# Reading a minibinder's interface with dihydropteroate synthase

The target is a protein from Mahella annotated as dihydropteroate synthase, and the sequence shown may be just one domain of it. The binding site is a helical surface bordered by loops, with a mix of polar and hydrophobic side chains.

Target sequence: MVSLTKSIDLAQAKELLKSVGVKSPLAIDIMAKKMIHLLIRLSDVPPMAANIIKQEMLAIGGDAAVSHGALDLSVDKTDVLIMGTYDQILKALPQIKLQPFGLKRICAEIEKALAADGLPPNKEDGTVDR

Starting 63-residue minibinder: MFRFARLLRRLVRTYKENGYSGEEILRIFFKMLSALPEEGASPEEVEDFRRSFFDAFREIILS

Predicted structure:
């Protein structure tokens, strides 16, 4: 039998893992972050920041949509649509915030939005995995 | 502190894959470079960006 779940929050993700028989709280926490897919829309992003966001998301296995004019710097601003699991976004943010073009502030805004939705950011210790 | 080496390899490869010539890639790079001081980059960070770009350019475009 095959079943499909398309939309899930963190509490539901943890219950689904328990229903399969996952028992370790640590394993549940790690895996649940891989089950929450996020679409994060940013407005009016400078094109260099947008290009950096896209490349860092690609490097971790996610993606980001930017306007074509962002690639060659022919526009002043672009919206950005970030695509990734909660786990991917948490791993990408430390790398993105190190970059110039206002990305530290942009990452802080993303972390604030995540926290407001019950998806808090990682600690500042950086990640040990890739 | 900024770490540009991996980023610039990916960007230069993206420009190549989108059909930009070496000359066009250099123009885009100099736009990026000129913006770094306005974004608060130190002279050391600007030089790291420059070095990382040319390492990537040599590896991907000129090889």
């Amino acid at each position: 039998m095959v079943s499909l779940t398309k939309s899930i929050d963190l509490a539901q993700a943890k219950e689904l893992l328990k229903s399969v028989g996952v028992k370790s709280p640590l394993a549940i926490d790690i895996m649940a972050k891989k089950m929450i897919h996020l679409l994060i829309r940013l407005s009016d992003v400078p094109p260099m920041a947008a290009n950096i966001i896209k490349q860092e998301m690609l490097a971790i296995g996610g993606d980001a949509a930017v306007s074509h004019g962002a690639l060659d710097l022919s526009v002043d601003k672009t919206d950005v649509l970030i695509m990734g699991t909660y786990d991917q976004i948490l791993k990408a943010l430390p790398q993105i915030k190190l970059q110039p073009f206002g990305l530290k502030r942009i990452c802080a805004e993303i972390e604030k939005a995540l926290a407001a939705d019950g998806l808090p950011p990682n600690k500042e210790d950086g990640t040990v995995d890739r | 502190m900024f770490r540009f080496a991996r980023l610039l390899r990916r960007l230069v490869r993206t420009y190549k894959e989108n059909g930009y010539s070496g000359e066009e890639i250099l123009r885009i790079f100099f736009k990026m470079l000129s913006a770094l001081p306005e974004e608060g980059a130190s002279p050391e960070e600007v030089e790291d960006f420059r070095r990382s770009f040319f390492d990537a350019f040599r590896e991907i475009i000129l090889s």

Every structure and binding effect described here is computed rather than measured. Each mutant is made from the best design so far and compared with it. In what follows, residues numbered 46 or lower are the binder's, and those from 48 upward are the target's.

## 1. Positions 7, 11 and 20

In the binder's first helix, Leu7 rests on target Ile52 and Gln55, and Leu11 on Gln55. Tyr20, in the following loop, touches Asp72. What do phenylalanine in place of Leu7, glutamine in place of Leu11 and phenylalanine in place of Tyr20 do to binding?

They are predicted to strengthen it, and all three are kept. Phe7 additionally reaches Met48 and Asn51, Gln11 hydrogen-bonds to Asn51 and Gln55, and Phe20 adds His68 and Leu71. Broader packing and an amide suited to its polar neighbours may both help.

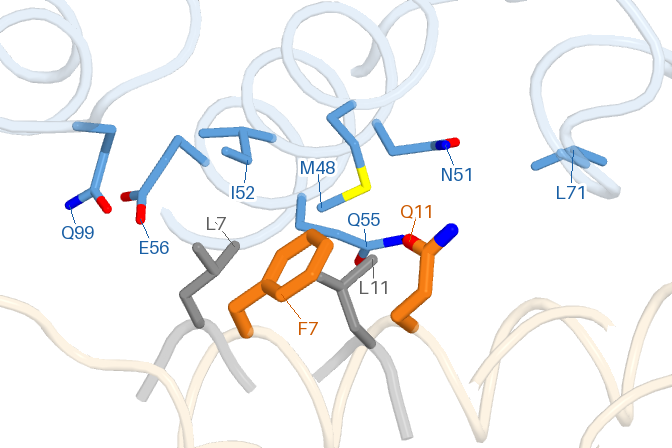
Phe7 and Gln11 near target Met48, Asn51, Ile52 and Gln55, with old side chains gray, new ones orange and target residues blue. Here and below, any dashes link polar atoms that lie close in one sampled model; the text counts only contacts that most of the models share.

## 2. Position 36

Leu36, in the second helix, lies against target Phe101. Is the mutant with glutamate in place of Leu36 a stronger binder?

No, it is predicted to bind about as well, so leucine stays. Glu36 hardly reaches Phe101, but binder Ala35 now meets that ring, perhaps compensating.

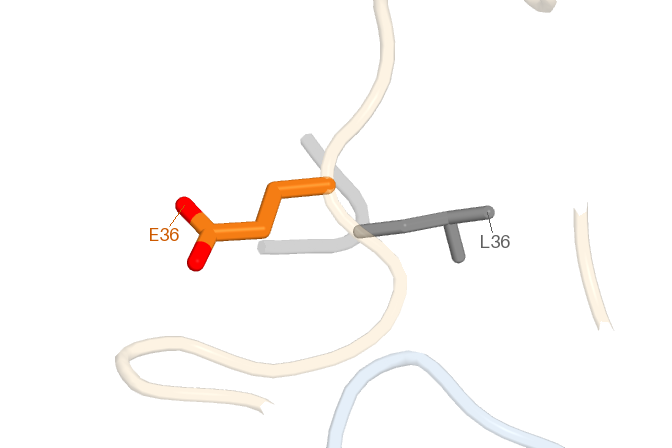
Glutamate in place of Leu36, with the old binder laid onto the new pose and no target residue near enough to draw.

## 3. Position 15

Tyr15, in the first helix, touches target Leu71 and hydrogen-bonds to its backbone. How does leucine in place of Tyr15 affect the thermodynamic favourability of binding?

It goes up in the prediction, and leucine is adopted. Leu15 keeps the hydrophobic contact, and binder Asn18 also settles against Leu71. The hydrogen bond is evidently dispensable here.

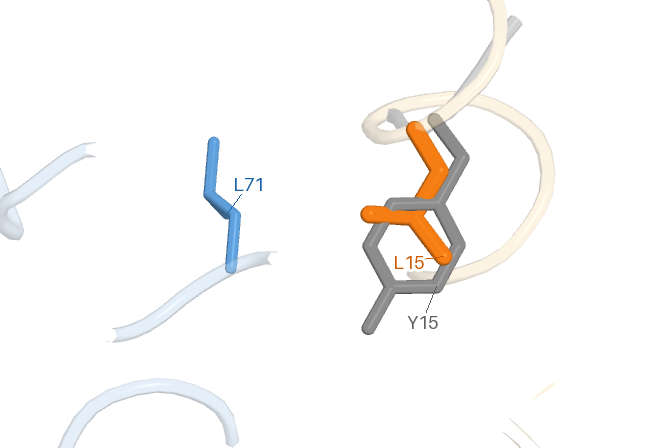
Leucine in place of Tyr15, beside target Leu71.

## 4. Positions 32 and 36

In the second helix, Met32 spans target Met48 and Leu73, while Leu36 touches Phe101. Do phenylalanine in place of Met32 and tyrosine in place of Leu36 weaken binding?

Yes, they are predicted to, and neither is kept. Tyr36 still meets Phe101, but Phe32 loses Leu73, and binder Glu39 leaves Phe101. A rigid ring may fit less well than flexible methionine, though the two effects are not separated.

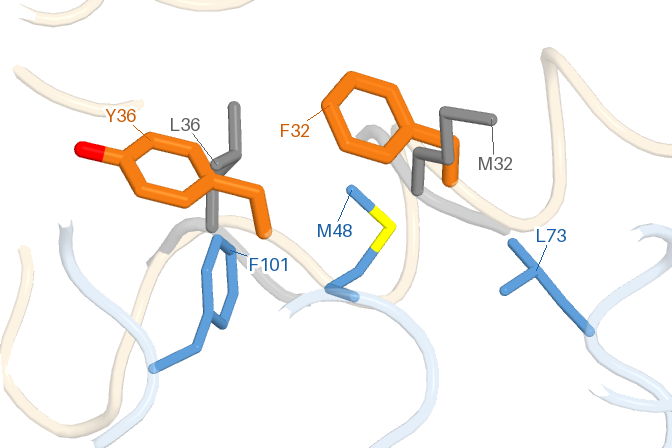
Phe32 and Tyr36 with target Met48, Leu73 and Phe101.

## 5. Positions 15 and 32

Leu15 touches target Leu71, and Met32 touches Met48 and Leu73. How does a mutant with tryptophan in place of Leu15 and phenylalanine in place of Met32 compare in affinity with the best design so far?

Its predicted affinity falls short, and it is set aside. Trp15 hydrogen-bonds to the Leu71 backbone, and Phe32 keeps both partners and adds Asn51, so the contacts do not explain the decline. Phe32, shared with mutant 4, is a suspect.

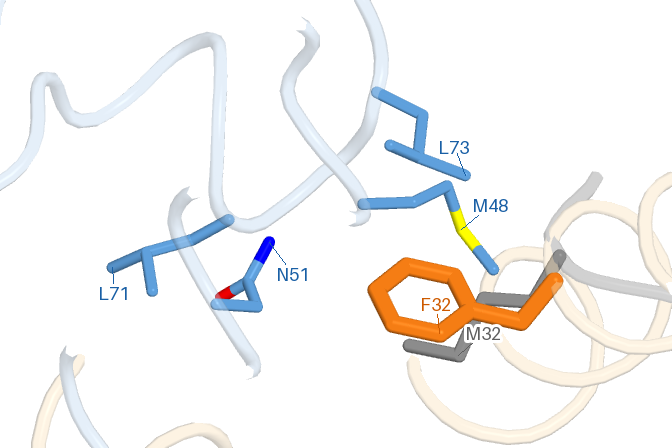
Phenylalanine in place of Met32, with target Met48, Asn51, Leu71 and Leu73.

## 6. Positions 6 and 43

Arg6, early in the first helix, forms a salt bridge with target Glu56. Pro43, in the third helix, has no lasting target contact. What do proline in place of Arg6 and glutamate in place of Pro43 do to binding?

Modelled binding strengthens, and both carry forward. Neither new residue holds the target, but binder Met1 gains Pro100, the Phe2 backbone hydrogen-bonds to Gln99, and Ala35 meets Phe101. A repositioned N-terminus may outweigh the lost salt bridge.

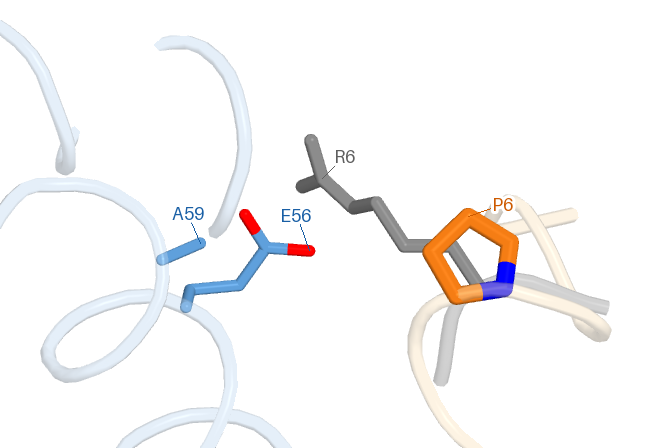
Proline in place of Arg6, with target Glu56 and Ala59.

## 7. Positions 31 and 32

Lys31, in the second helix, hydrogen-bonds to the backbone of target Asp72 and touches Leu73. Met32 lies against Met48 and Leu73. Is the mutant with tyrosine in place of Lys31 and phenylalanine in place of Met32 a stronger binder?

No, it is predicted to be far weaker and is dropped. No reliable binding arrangement emerges, so its contacts cannot be read. Two adjacent rings may be too bulky for this spot.

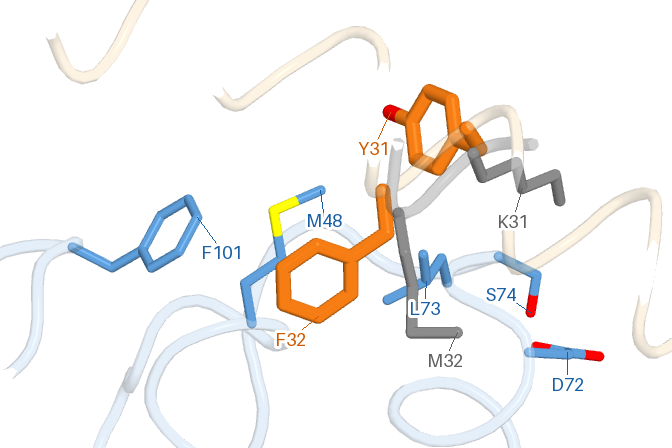
Tyr31 and Phe32 with target Met48, Asp72, Leu73 and Phe101.

## 8. Position 7

Phe7 covers target Asn51, Ile52 and Gln55. How does serine in place of Phe7 affect the thermodynamic favourability of binding?

The computed favourability drops sharply, so phenylalanine stays. Ser7 hydrogen-bonds to Glu56 but gives up the ring's packing, and binder Gln11 loses its bond to Asn51. One small polar group apparently cannot make up for that much buried surface.

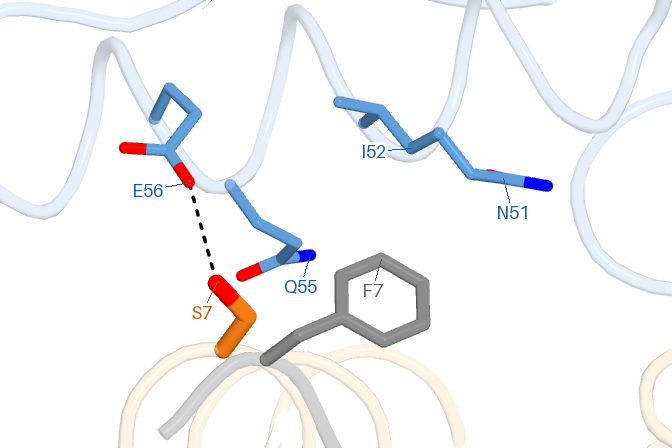
Serine in place of Phe7, with target Asn51, Ile52, Gln55 and Glu56.

## 9. Positions 7, 20 and 31

Phe7 rests on target Asn51, Ile52 and Gln55, Phe20 on His68, Leu71 and Asp72, and Lys31 on Leu73 and the Asp72 backbone. Do leucine in place of Phe7, histidine in place of Phe20 and arginine in place of Lys31 weaken binding?

Yes, greatly, according to the prediction, and all are discarded. The mutant has no dependable placement on the target. Disturbing three contact points at once may be too much, but none can be singled out.

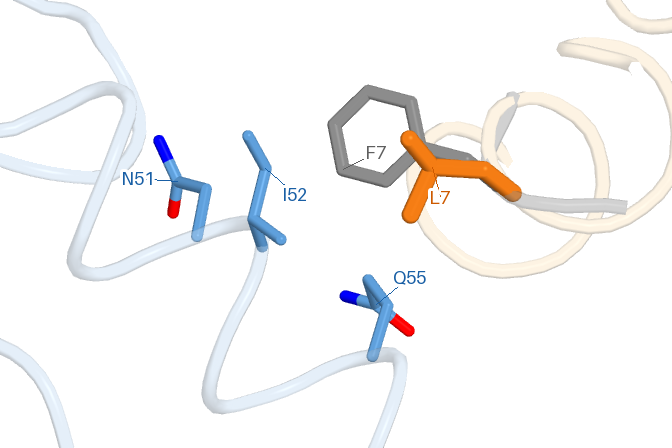
Leucine in place of Phe7, laid onto the earlier design's pose beside target Asn51, Ile52 and Gln55.

## 10. Positions 15, 36 and 46

Leu15 touches target Leu71, Leu36 now only grazes Phe101, and Val46, in the third helix, makes no lasting target contact. How does a mutant with tryptophan in place of Leu15, tyrosine in place of Leu36 and leucine in place of Val46 compare in affinity?

It is predicted to outperform the best design so far and succeeds it. Trp15 both touches Leu71 and hydrogen-bonds to its backbone, Tyr36 spans Met48 and Phe101, and Leu46 stays off the interface. The larger rings may cover these hydrophobic patches better. Each earlier appeared with Phe32, which deepens the suspicion of that replacement.

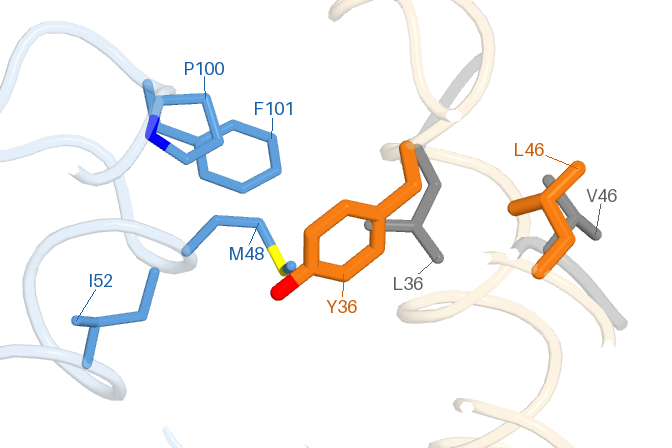
Tyr36 and Leu46, shown with target Met48, Ile52, Pro100 and Phe101.

## 11. Position 32

Met32 now touches target Met48 and Asn51. What does isoleucine in place of Met32 do to binding?

It weakens predicted binding greatly, so methionine stays. Ile32 keeps Met48 and trades Asn51 for Leu73, while binder Gln11 loses its bond to Asn51 and Ala35 leaves Met48. With the phenylalanine results, this suggests that the spot suits a flexible, unbranched chain.

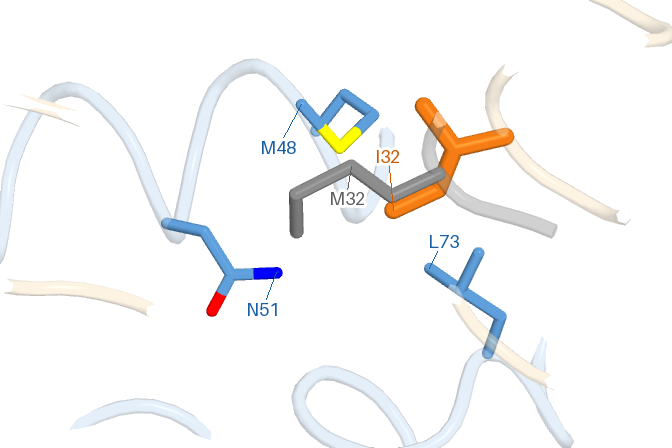
Isoleucine in place of Met32, with target Met48, Asn51 and Leu73.

## 12. Position 3

Arg3, in the N-terminal loop, has no lasting target contact. Is the mutant with lysine in place of Arg3 a stronger binder?

No, modelled binding is about the same, and arginine stays. Lys3 also remains off the target and preserves the charge, which probably explains the indifference.

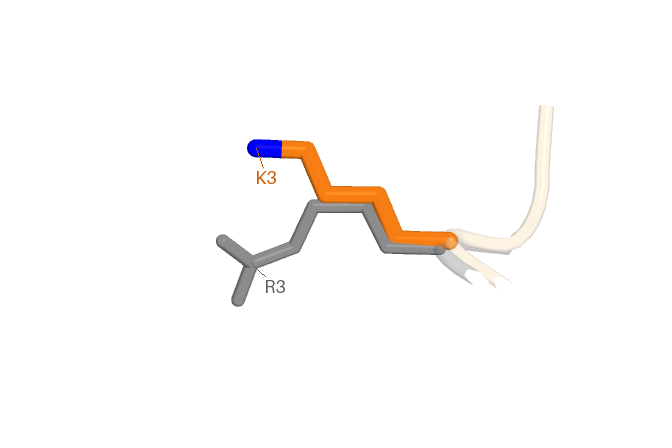
Lysine in place of Arg3, with no target residue near enough to draw.

## 13. Position 20

Phe20 lies against target His68, Leu71 and Asp72. How does tyrosine in place of Phe20 affect the thermodynamic favourability of binding?

It is essentially unaffected in the prediction, and phenylalanine remains. Tyr20 hydrogen-bonds to His68 and Asp72 but loses Leu71, seemingly an even trade. The gain in mutant 1 may therefore owe more to positions 7 and 11.

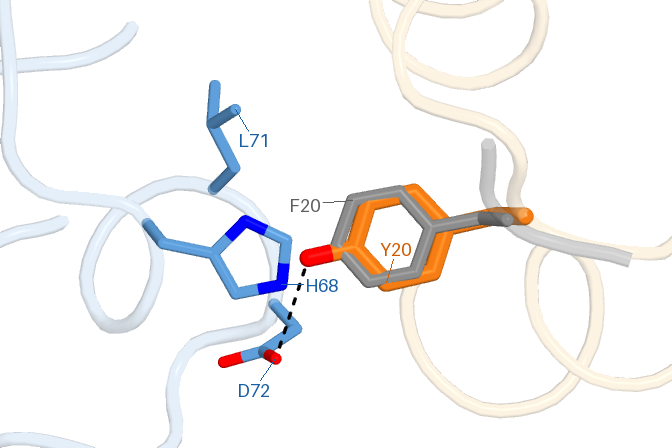
Tyrosine in place of Phe20, with target His68, Leu71 and Asp72.

## 14. Positions 20, 31 and 35

Phe20 touches target His68, Leu71 and Asp72. In the second helix, Lys31 touches Leu73 and now hydrogen-bonds to its backbone, and Ala35 meets Met48 and Phe101. Do leucine in place of Phe20, methionine in place of Lys31 and serine in place of Ala35 weaken binding?

Yes, the predicted loss is large, and none is kept. Leu20 only brushes His68, Met31 keeps Leu73 without the hydrogen bond, and Ser35 loses Met48. Any of these losses could contribute.

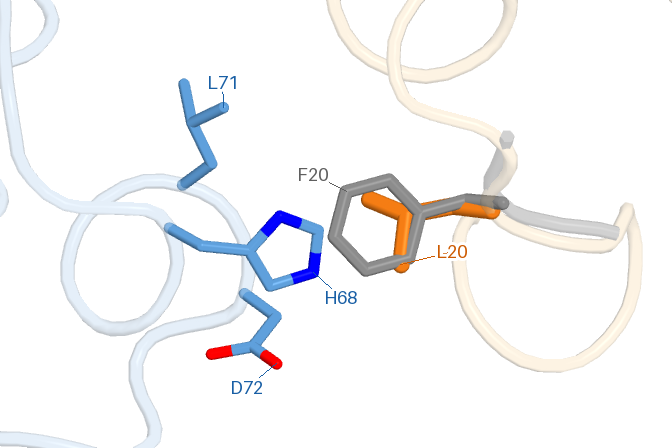
Leucine in place of Phe20, with target His68, Leu71 and Asp72.

## 15. Positions 2, 18 and 35

Phe2, in the N-terminal loop, touches target Ile52, Glu56 and Gln99. Asn18, in the first helix, touches Leu71, and Ala35 meets Met48 and Phe101. How does a mutant with leucine in place of Phe2, tryptophan in place of Asn18 and methionine in place of Ala35 compare in affinity?

Its computed affinity closely matches that of the best design so far, which stands. Leu2 loses Ile52 but gains a backbone hydrogen bond to Gln99, Trp18 adds His68, and Met35 keeps alanine's partners. Gains and losses may cancel.

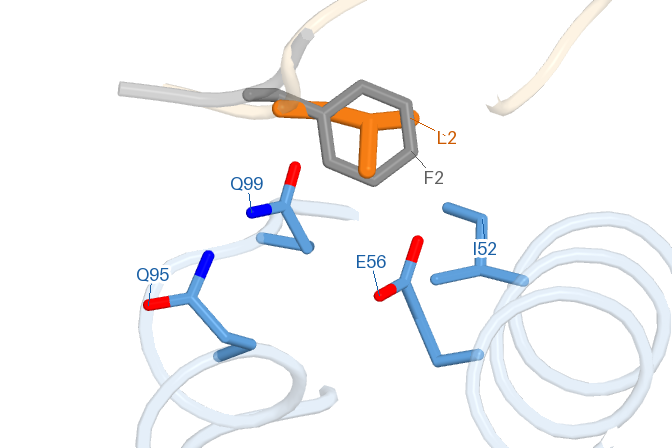
Leucine in place of Phe2, with target Ile52, Glu56, Gln95 and Gln99.

## 16. Position 37

Pro37, in the second helix, makes no lasting target contact. What does arginine in place of Pro37 do to binding?

It is predicted to strengthen binding and is kept. Arg37 does not engage the target either, though binder Met32 regains Leu73 and Lys31 loses its bond to that residue's backbone. Proline interrupts helical hydrogen bonding, so removing it may steady the helix carrying Met32 and Tyr36.

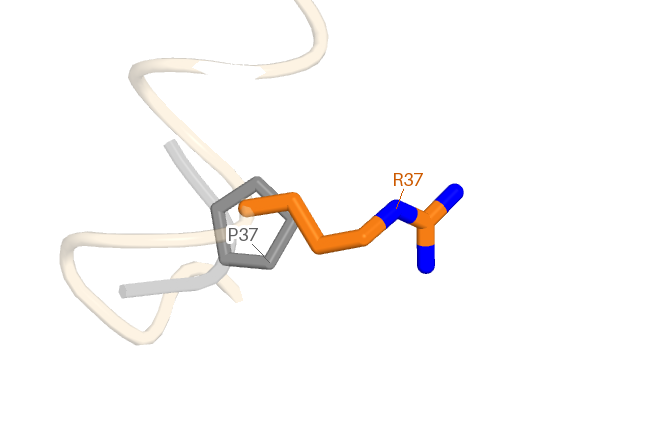
Arginine in place of Pro37, with no target residue near enough to draw.

## 17. Positions 10, 20 and 39

Arg10, in the first helix, rests on target Leu58 and Ala59, and Phe20 on His68, Leu71 and Asp72. Glu39, in the second helix, touches Pro100 and Phe101. Is the mutant with lysine in place of Arg10, tyrosine in place of Phe20 and serine in place of Glu39 a stronger binder?

No, it is modelled as much weaker and is dropped. Lys10 shifts to Gln55, Tyr20 hydrogen-bonds to His68 and Asp72, and Ser39 loses Pro100. Tyr20 alone makes little difference in mutant 13, so lost packing at 10 or 39 is the likelier cause.

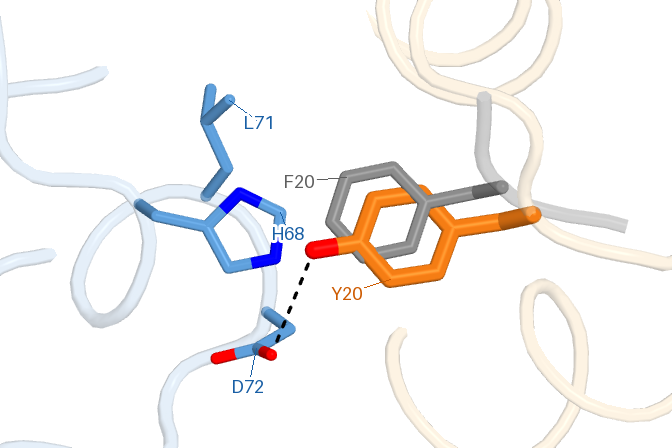
Tyrosine in place of Phe20, with target His68, Leu71 and Asp72.

## 18. Position 28

Ile28, in the second helix, touches target Asp72 and Leu73. How does methionine in place of Ile28 affect the thermodynamic favourability of binding?

The predicted value hardly moves, and isoleucine stays. Met28 loses Leu73 and binder Lys31 loses its bond to Asp72, but Tyr36 gains a hydrogen bond to Gln99, possibly offsetting this.

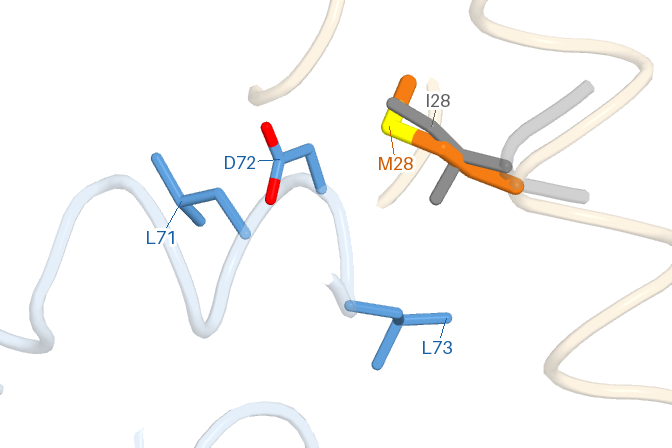
Methionine in place of Ile28, with target Leu71, Asp72 and Leu73.

## What this target wants

The best design overall is mutant 16, which has a confidently modelled interface and is predicted to bind far better than the start. It carries Pro6, Phe7, Gln11, Trp15, Phe20, Tyr36, Arg37, Glu43 and Leu46.

Final sequence: MFRFAPFLRRQVRTWKENGFSGEEILRIFFKMLSAYREEGASEEELEDFRRSFFDAFREIILS

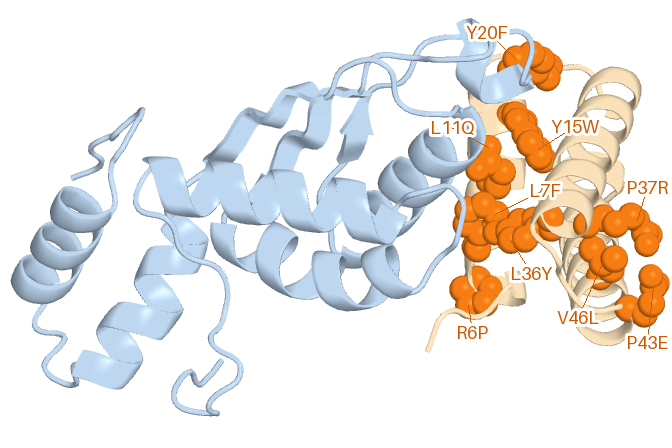
The final complex, with the target pale blue, the binder pale orange and side chains that differ from the start as orange spheres.

Along the binder's first helix, the predictions favor a large hydrophobic ring at 7 against target Ile52 and Gln55, and glutamine at 11 to hydrogen-bond with Asn51 and Gln55. Target Leu71 suits a hydrophobic side chain at 15, leucine or tryptophan, and the nearby His68 and Asp72 accept either phenylalanine or tyrosine at 20.

In the second helix, they favor flexible methionine at 32 among target Met48, Asn51 and Leu73, tyrosine at 36 across Met48 and Phe101, and arginine over proline at 37. Arg10, Lys31 and Glu39 seem worth retaining, although they are only replaced in combinations.

The clearest things to avoid are serine at 7 and isoleucine at 32, with phenylalanine at 32 also suspect. On this surface, an extra hydrogen bond is not predicted to make up for a large loss of packing.